A tryptophan on a loop of the target, a DUF1801 domain-containing protein from Sphingomonadaceae, lay at the centre of the site addressed by a 75-residue helical minibinder. All structures and outcomes described here were computational predictions, and none was measured.

Target sequence: MSETSNIPEGVRKVFDSYPDSVSHRLYKLRRWILEVADADERIGIIEESLKWGQPSYAPAVTKSGTAVRIDTHCAVEESCALYVHCGTSLVARWRDIYGGLAFDGNRAVIFDPAQPLPKAIVHHCIAMAFTYRLPA

Starting binder sequence: QHRLSRREREFERFVRLAKPALLETLRRIGADAEYADGFSDYAQKHKNPEVVRAEMRKEIEEIREEKRRERAAAQ

A model of the two together, with the target as the first chain:
């Protein structure tokens, strides 16, 4: 069910506007976002769109959690990052669990371009966001 | 010490005024402030008032449509 051929043209253009290394990592984050949602029936259909020019992913039907956006982050050249609404507790919880990562306030976790994306950690952070509104 | 050009200062003033206007519009249509997440990053990336205004109009219309769908689903 991981049909990636349906990427909205606007999202594709945003990814392709970055240097290849950044673009590759953003595509990987997209794939993992869709994989997490596909693996958990409580999340359901993900709406993929642009919000303020940023690729945004939300469990728009079930409302099981909150949106995740992906983009670069200005604090680290050629980085990529996961963004969530700063009013959630997500970044605080991520920081508590994964203290070795870089964070921006309550809105983002930032991934160093010199290191491979940590798949298990990224999957977990996405799953937390997409189930944010479900009972513990 | 960097010194901002007149055009850069004018753009920063535009953004400083536009963000409260966006937040007021969101309040009026019943939308959470979280819908403005990303505005400042977008403005800083493009640095062009007409591009930012066009994006604001597009974002606001998308939010209005979302609210219409929510109301329809709730009846």
């Amino acid at each position: 069910m991981s049909e990636t051929s349906n990427i909205p043209e606007g999202v594709r253009k945003v990814f392709d506007s970055y240097p290849d290394s950044v673009s590759h990592r953003l595509y990987k984050l997209r794939r993992w976002i869709l994989e997490v949602a596909d693996a958990d029936e409580r999340i359901g259909i993900i709406e993929e769109s642009l919000k303020w020019g940023q690729p945004s992913y939300a469990p728009a039907v079930t409302k099981s959690g909150t949106a995740v956006r992906i983009d670069t982050h200005c604090a680290v050249e050629e980085s990529c990052a996961l963004y969530v609404h700063c009013g959630t507790s997500l970044v605080a919880r991520w920081r508590d669990i994964y203290g070795g990562l870089a964070f921006d306030g309550n809105r983002a976790v930032i991934f160093d371009p010199a290191q491979p994306l940590p798949k298990a950690i990224v999957h977990h952070c996405i799953a937390m966001a997409f189930t944010y509104r479900l009972p513990a | 010490q960097h010194r901002l050009s007149r055009r850069e200062r004018e753009f920063e003033r535009f953004v400083r005024l536009a963000k409260p206007a966006l937040l007021e519009t969101l309040r009026r249509i019943g939308a959470d402030a979280e819908y403005a997440d990303g505005f400042s990053d977008y403005a800083q990336k493009h640095k062009n008032p007409e591009v930012v205004r066009a994006e604001m109009r597009k974002e606001i219309e998308e939010i209005r449509e979302e609210k219409r769908r929510e109301r329809a689903a709730a009846q």

In the starting model, this tryptophan, Trp52, was surrounded by binder residues Leu22 (helix 1), Phe39 and Tyr42 (helix 2), and Glu55, Met56 and Glu59 (helix 3). The binder loop between helices 1 and 2 ran past target His85. Each mutant was made from and compared with the current lead, initially the starting design.

Tyr35Ile replaced a binder loop residue that formed a backbone hydrogen bond with target Trp52. The mutation was predicted to be unfavorable for binding and was not kept. Ile35 preserved the hydrogen bond, and binder Glu34 gained a salt bridge with target Arg133, so the contacts did not explain the decline.

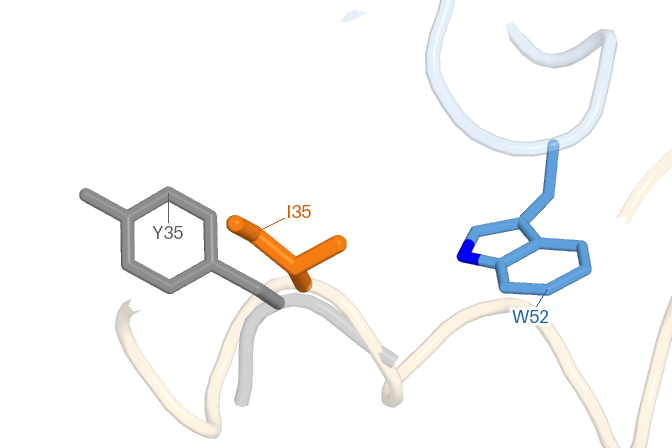
Tyr35Ile beside target Trp52, with the old side chain in gray, the new one in orange and the target in blue. Here and below, any dashes link polar atoms that lie close in one sampled model; a bond that most other predictions lack is treated as absent in the text.

Leu22Asn/Asp37Asn altered a leucine that rested against target Trp52 and a loop aspartate that lay against and hydrogen-bonded to target His85. Following these mutations, the modelled complex was far less stable, and the binder could not be placed reliably. Loss of a hydrophobic contact, loss of a negative charge near the histidine, or both could have been responsible.

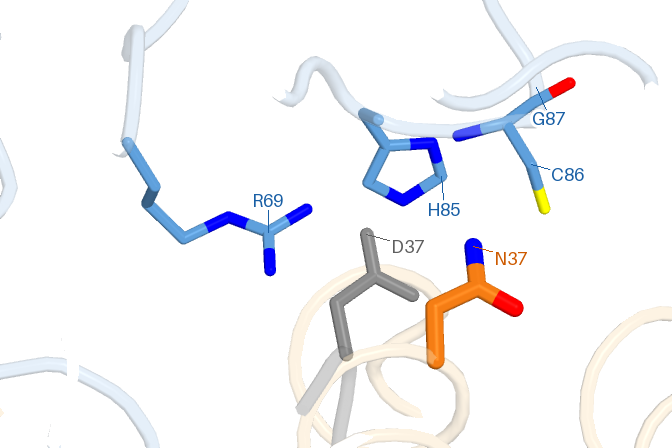
Asp37Asn with target Arg69, His85, Cys86 and Gly87.

Leu22Ile/Glu34Ile changed the same leucine together with a loop glutamate that leaned on target His85. The predicted affinity trailed that of the current lead by a wide margin, and no dependable binding geometry emerged. Isoleucine preserved hydrophobicity at position 22 but branched closer to the backbone, while at position 34 it removed a charge. The two effects could not be separated in this mutant.

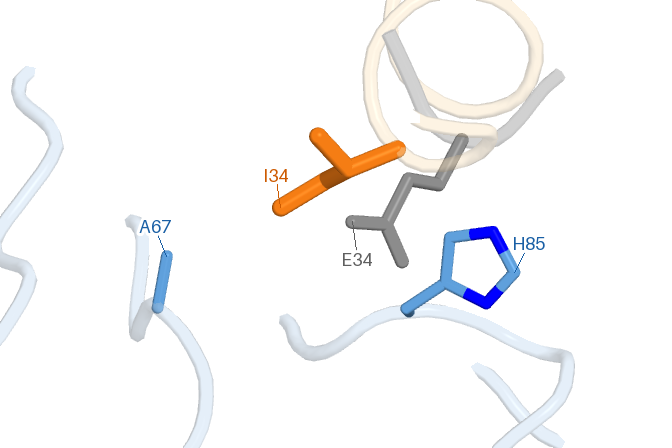
Glu34Ile with target Ala67 and His85.

Tyr35Asp/Glu55Thr involved two neighbours of target Trp52, one linked by a backbone hydrogen bond and the other packed against it from helix 3. For this mutant, the computed association was on par with the current lead, which was retained. Both contacts survived, suggesting that neither required the original side chain. Binder Glu34 gained the salt bridge with target Arg133, whereas binder Glu59 lost its packing against target Lys51, and binder Glu66 approached the similarly charged target Glu47.

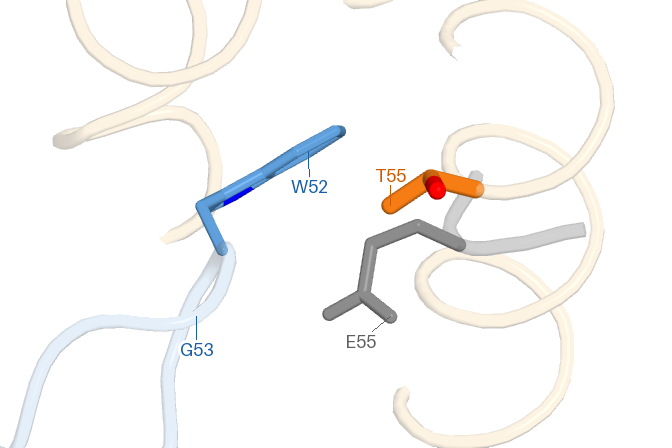
Glu55Thr with target Trp52 and Gly53.

Phe39Trp/Glu66Leu enlarged an aromatic residue that abutted target Trp52 and replaced a helix 3 glutamate that only grazed target Lys63. Introduced into the binder, the pair severely compromised the predicted affinity. The model gave no reliable arrangement of the complex. An indole may have been too bulky beside Trp52, although a contribution from Glu66Leu could not be excluded.

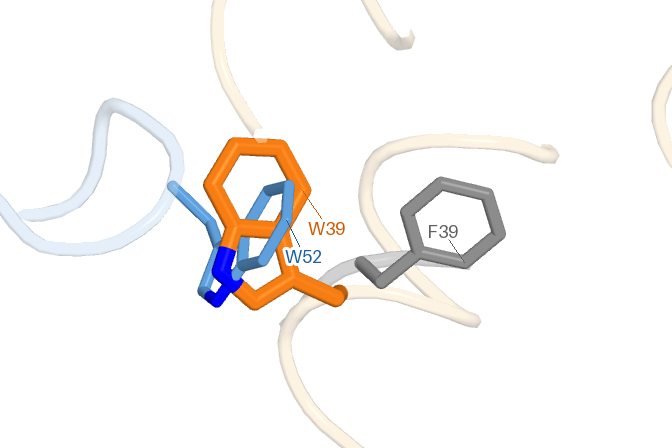
Phe39Trp with target Trp52, the mutant superimposed on the current lead's pose.

Phe39Leu/Glu66Ile placed aliphatic residues at the same two positions, next to target Trp52 and Lys63 respectively. Assessed against the target, this mutant showed a large loss in predicted affinity, and its placement was uncertain. Leucine may have lacked the broad, flat surface that phenylalanine offered the tryptophan, but the accompanying mutation again prevented a firm assignment.

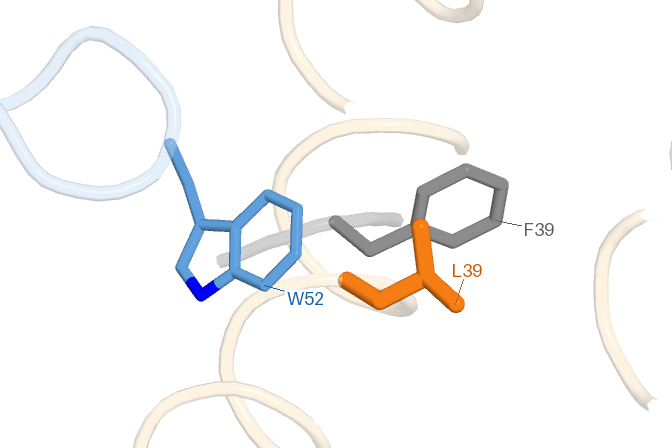
Phe39Leu with target Trp52.

Leu22Asn, made alone, put a polar amide where leucine had contacted target Trp52. It was predicted to be highly unfavorable for binding, with no well-defined complex. This mutation was therefore sufficient for a large loss without Asp37Asn, probably because an amide is costly to remove from water and a poor partner for a largely nonpolar ring.

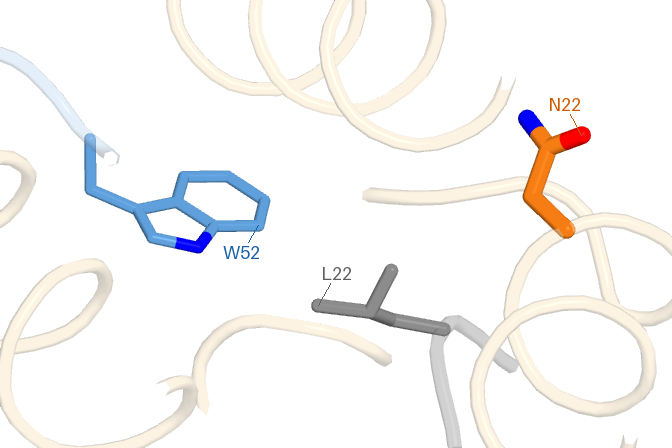
Leu22Asn with target Trp52, the mutant overlaid on the current lead's pose.

Glu59Asp shortened a helix 3 side chain that lay against target Lys51 and Trp52 and hydrogen-bonded to the Trp52 backbone. After this mutation, the complex was computed to be much less stable, and its contacts could not be assigned. Since the charge was unchanged, reach probably mattered: one methylene fewer may have left the carboxylate short of the backbone. The lower helix propensity of aspartate may also have contributed.

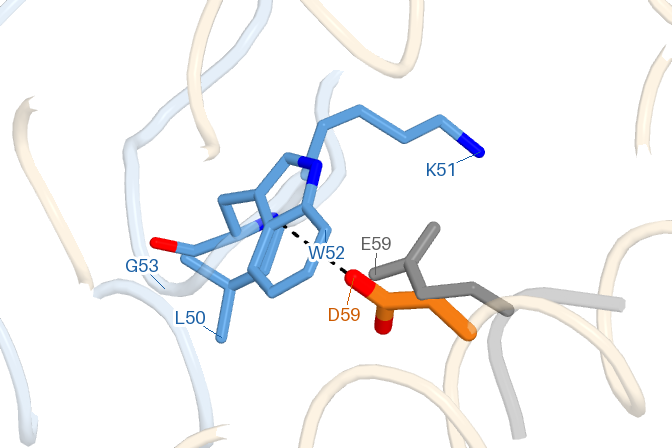
Glu59Asp with target Leu50, Lys51, Trp52 and Gly53.

Phe39Asp exchanged the ring adjoining target Trp52 for a small acidic group. The expected affinity fell far below that of the current lead, and the binder found no convincing position on the target. This single mutation showed that position 39 was sensitive in its own right, plausibly because a charge there disrupted the hydrophobic surface receiving the tryptophan.

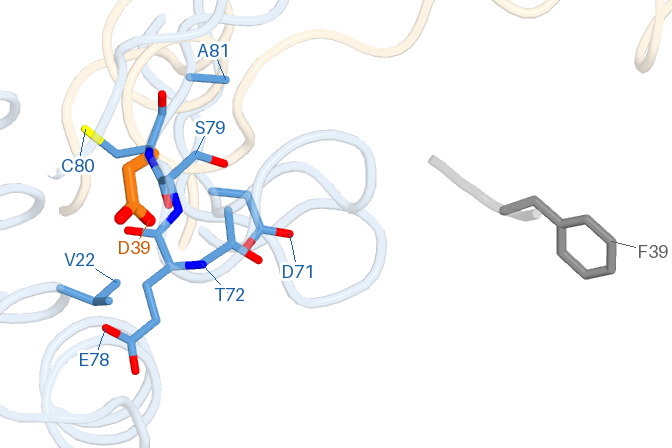
Phe39Asp, overlaid on the current lead's pose, with target residues including Val22, Asp71, Thr72 and Glu78.

Gly38Ala/Phe39Asp combined that mutation with one at the adjacent loop glycine, which lightly brushed target Trp52, Gln54 and Arg69. For the binder carrying both, the predicted association was strongly disfavored relative to the current lead. No trustworthy geometry was obtained. As Phe39Asp alone had a similar effect, little could be learned about alanine beyond its failure to compensate.

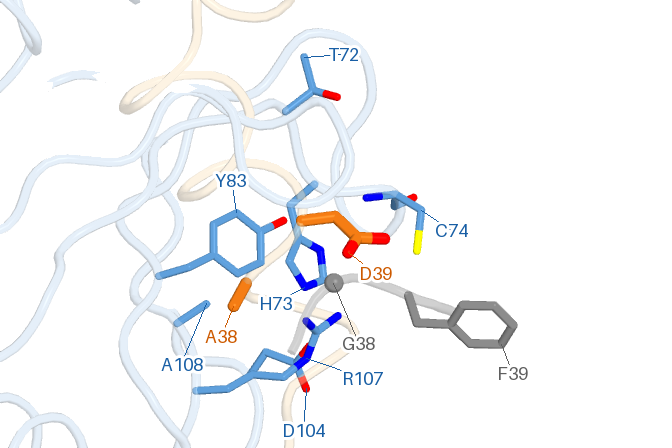
Gly38Ala/Phe39Asp, overlaid on the current lead's pose, with target residues including His73, Tyr83, Asp104 and Arg107.

Glu34Leu made the loop residue resting on target His85 hydrophobic. Once introduced, it sharply reduced the computed affinity and left the binding mode unresolved. Together with the earlier isoleucine mutant, this suggested that nonpolar bulk could not substitute for glutamate, whose carboxylate could remain hydrated and, in some models, paired with target Arg133.

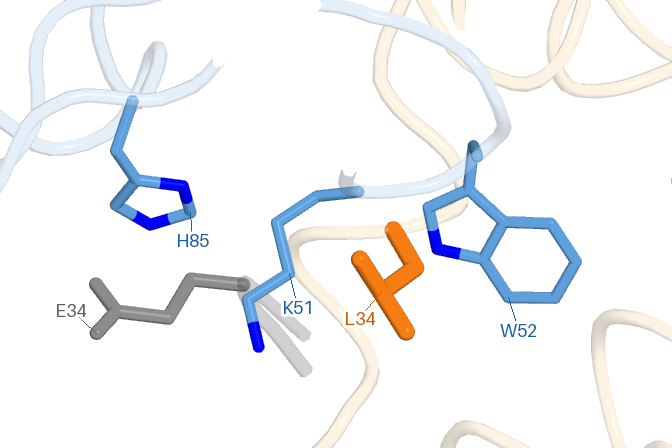
Glu34Leu, superimposed on the current lead's pose, with target Lys51, Trp52 and His85.

Ala36Leu/Glu66Met changed a loop alanine and a helix 3 glutamate that made only marginal contact with target Trp52 and Lys63, respectively. Evaluated against the target, the mutant showed a loss in predicted affinity. Leu36 still only skimmed the tryptophan, and Met66 had no persistent partner, so the added hydrophobic surface apparently brought no useful packing.

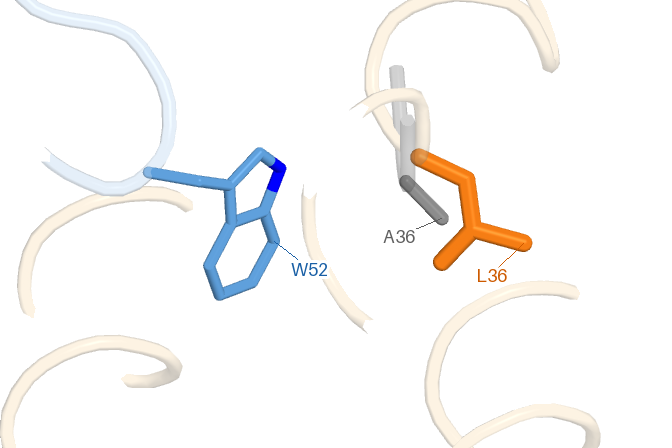
Ala36Leu with target Trp52.

Glu70Ala truncated a helix 3 residue that had no consistent contact with the target. It was predicted to be neutral for binding, and the starting design remained the current lead. Ala70 likewise had no partner, which probably explained the tolerance. Elsewhere, binder Glu34 paired with target Arg133, binder Asp37 gained a backbone hydrogen bond with target Trp52, and binder Glu66 drew near target Glu47.

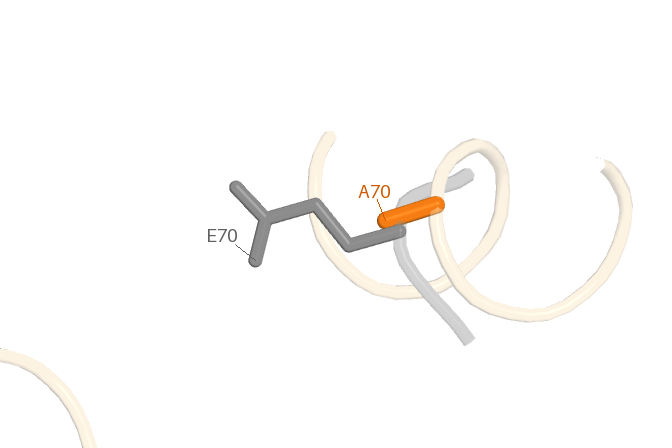
Glu70Ala, with the earlier binder overlaid on the new pose and no target residue near enough to be drawn.

Tyr35Glu placed a long acidic side chain at the loop position whose backbone hydrogen bond engaged target Trp52. Following this mutation, the modelled complex was more stable, and the mutant became the current lead. Glu35 kept the hydrogen bond and added a salt bridge with target Lys51. That pairing was the likely source of the gain, since isoleucine could not form it and the shorter aspartate had not. The Glu34 bridge to target Arg133 and the approach of Glu66 to target Glu47 also appeared, but both had occurred without improvement before.

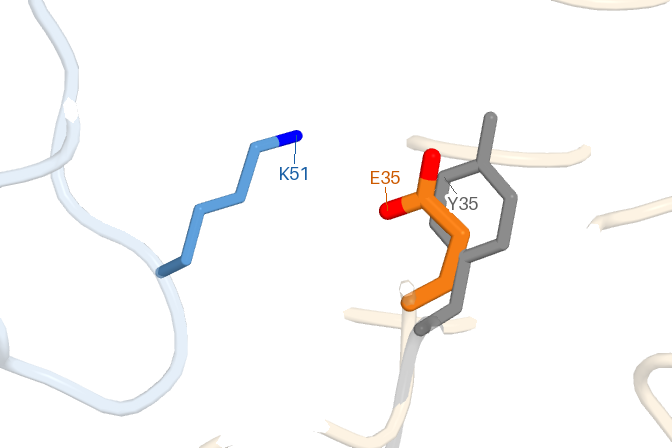
Tyr35Glu with target Lys51.

Ala33Asp/Glu55Gln, made on the Glu35 background, changed a loop alanine at the fringe of target His85 and the glutamate packed against target Trp52. The predicted association was favored over that of the current lead, and both mutations were carried forward. Asp33 remained peripheral, Gln55 kept the tryptophan contact, and binder Asp41 gained a hydrogen bond to target Gln54. A neutral amide may have been easier to bury beside the indole than a carboxylate, but neither mutation was tested alone.

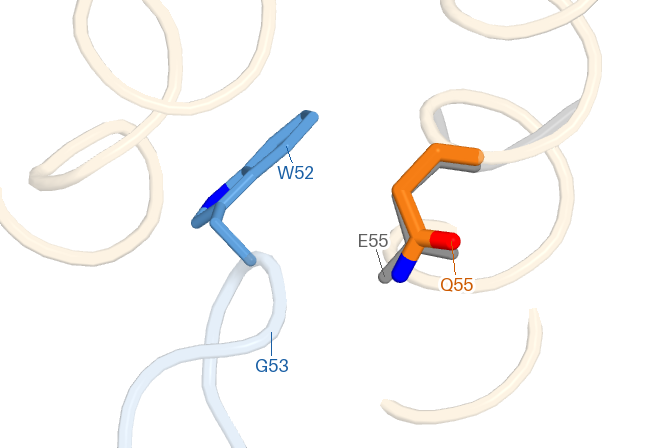
Glu55Gln with target Trp52 and Gly53.

Phe39Trp/Met56Phe enlarged two side chains that met target Trp52 from helices 2 and 3. The computed affinity lagged far behind that of the current lead. Both new rings still contacted the tryptophan, and binder Lys45 gained a hydrogen bond to target Tyr18 and a salt bridge with target Asp71. The contacts alone thus did not account for the loss, although crowding around Trp52 was a possible cause.

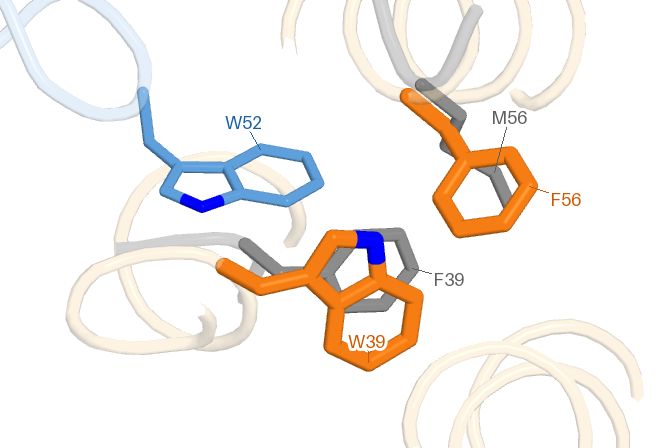
Phe39Trp/Met56Phe with target Trp52.

Asp33Glu lengthened the loop residue that scarcely reached target His85. In the binder, it left the predicted affinity essentially conserved, and Asp33 was retained. Glu33 now packed against the histidine, but this closer contact at the edge of the interface seemed to add little.

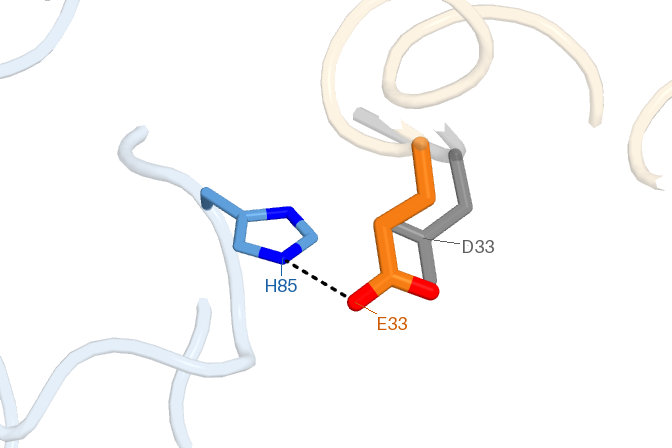
Asp33Glu with target His85.

Glu59Phe put an aromatic ring in place of the glutamate that lay against target Trp52 and hydrogen-bonded to its backbone. Modelled against the target, the mutant lost affinity and was not adopted. Phe59 maintained the packing but could not form the hydrogen bond, and a new salt bridge from binder Lys45 to target Asp71 evidently did not compensate. As with Glu59Asp, the result suggested a need for both length and a hydrogen-bonding tip.

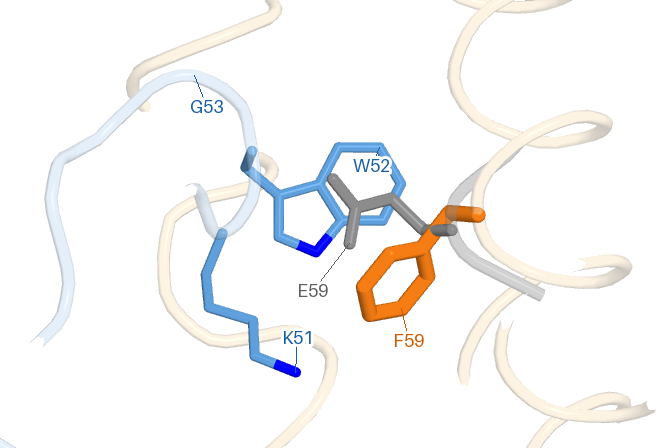
Glu59Phe with target Lys51, Trp52 and Gly53.

The best design overall carried Ala33Asp/Tyr35Glu/Glu55Gln. It was predicted to bind far better than the starting design, and its interface was modelled with confidence.

Final binder sequence: QHRLSRREREFERFVRLAKPALLETLRRIGADDEEADGFSDYAQKHKNPEVVRAQMRKEIEEIREEKRRERAAAQ

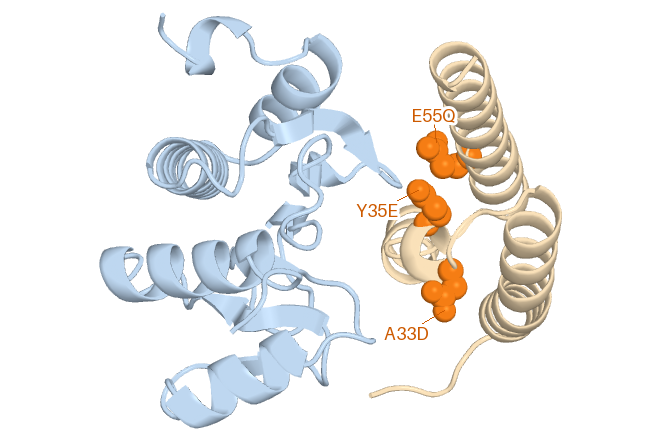
The whole final complex, with the target in pale blue, the binder in pale orange and the side chains that differ from the start as orange spheres.

Taken together, the predictions favored a closely fitted pocket for target Trp52, built from binder Leu22, Phe39, Tyr42, Gln55, Met56 and Glu59. Position 22 was best served by hydrophobic leucine, position 39 by a phenyl ring, and position 59 by a glutamate long enough to reach the tryptophan's backbone. Position 55 accepted neutral polar residues, while Tyr42 was never varied and Met56 never alone.

Around this pocket, the predictions favored acidic binder residues matched to target partners: Glu34 with His85 and Arg133, Glu35 with Lys51, Asp37 with His85, and Asp41 with Gln54 and Arg107. Either acid suited position 33. They argued against polar residues at 22 or 39, joint enlargement of 39 and 56, a shortened or nonpolar residue at 59, and aliphatic residues at 34 or 35. Binder Glu66 remained near the like charge of target Glu47, but its hydrophobic replacements, tested only alongside other mutations, gave no sign of benefit.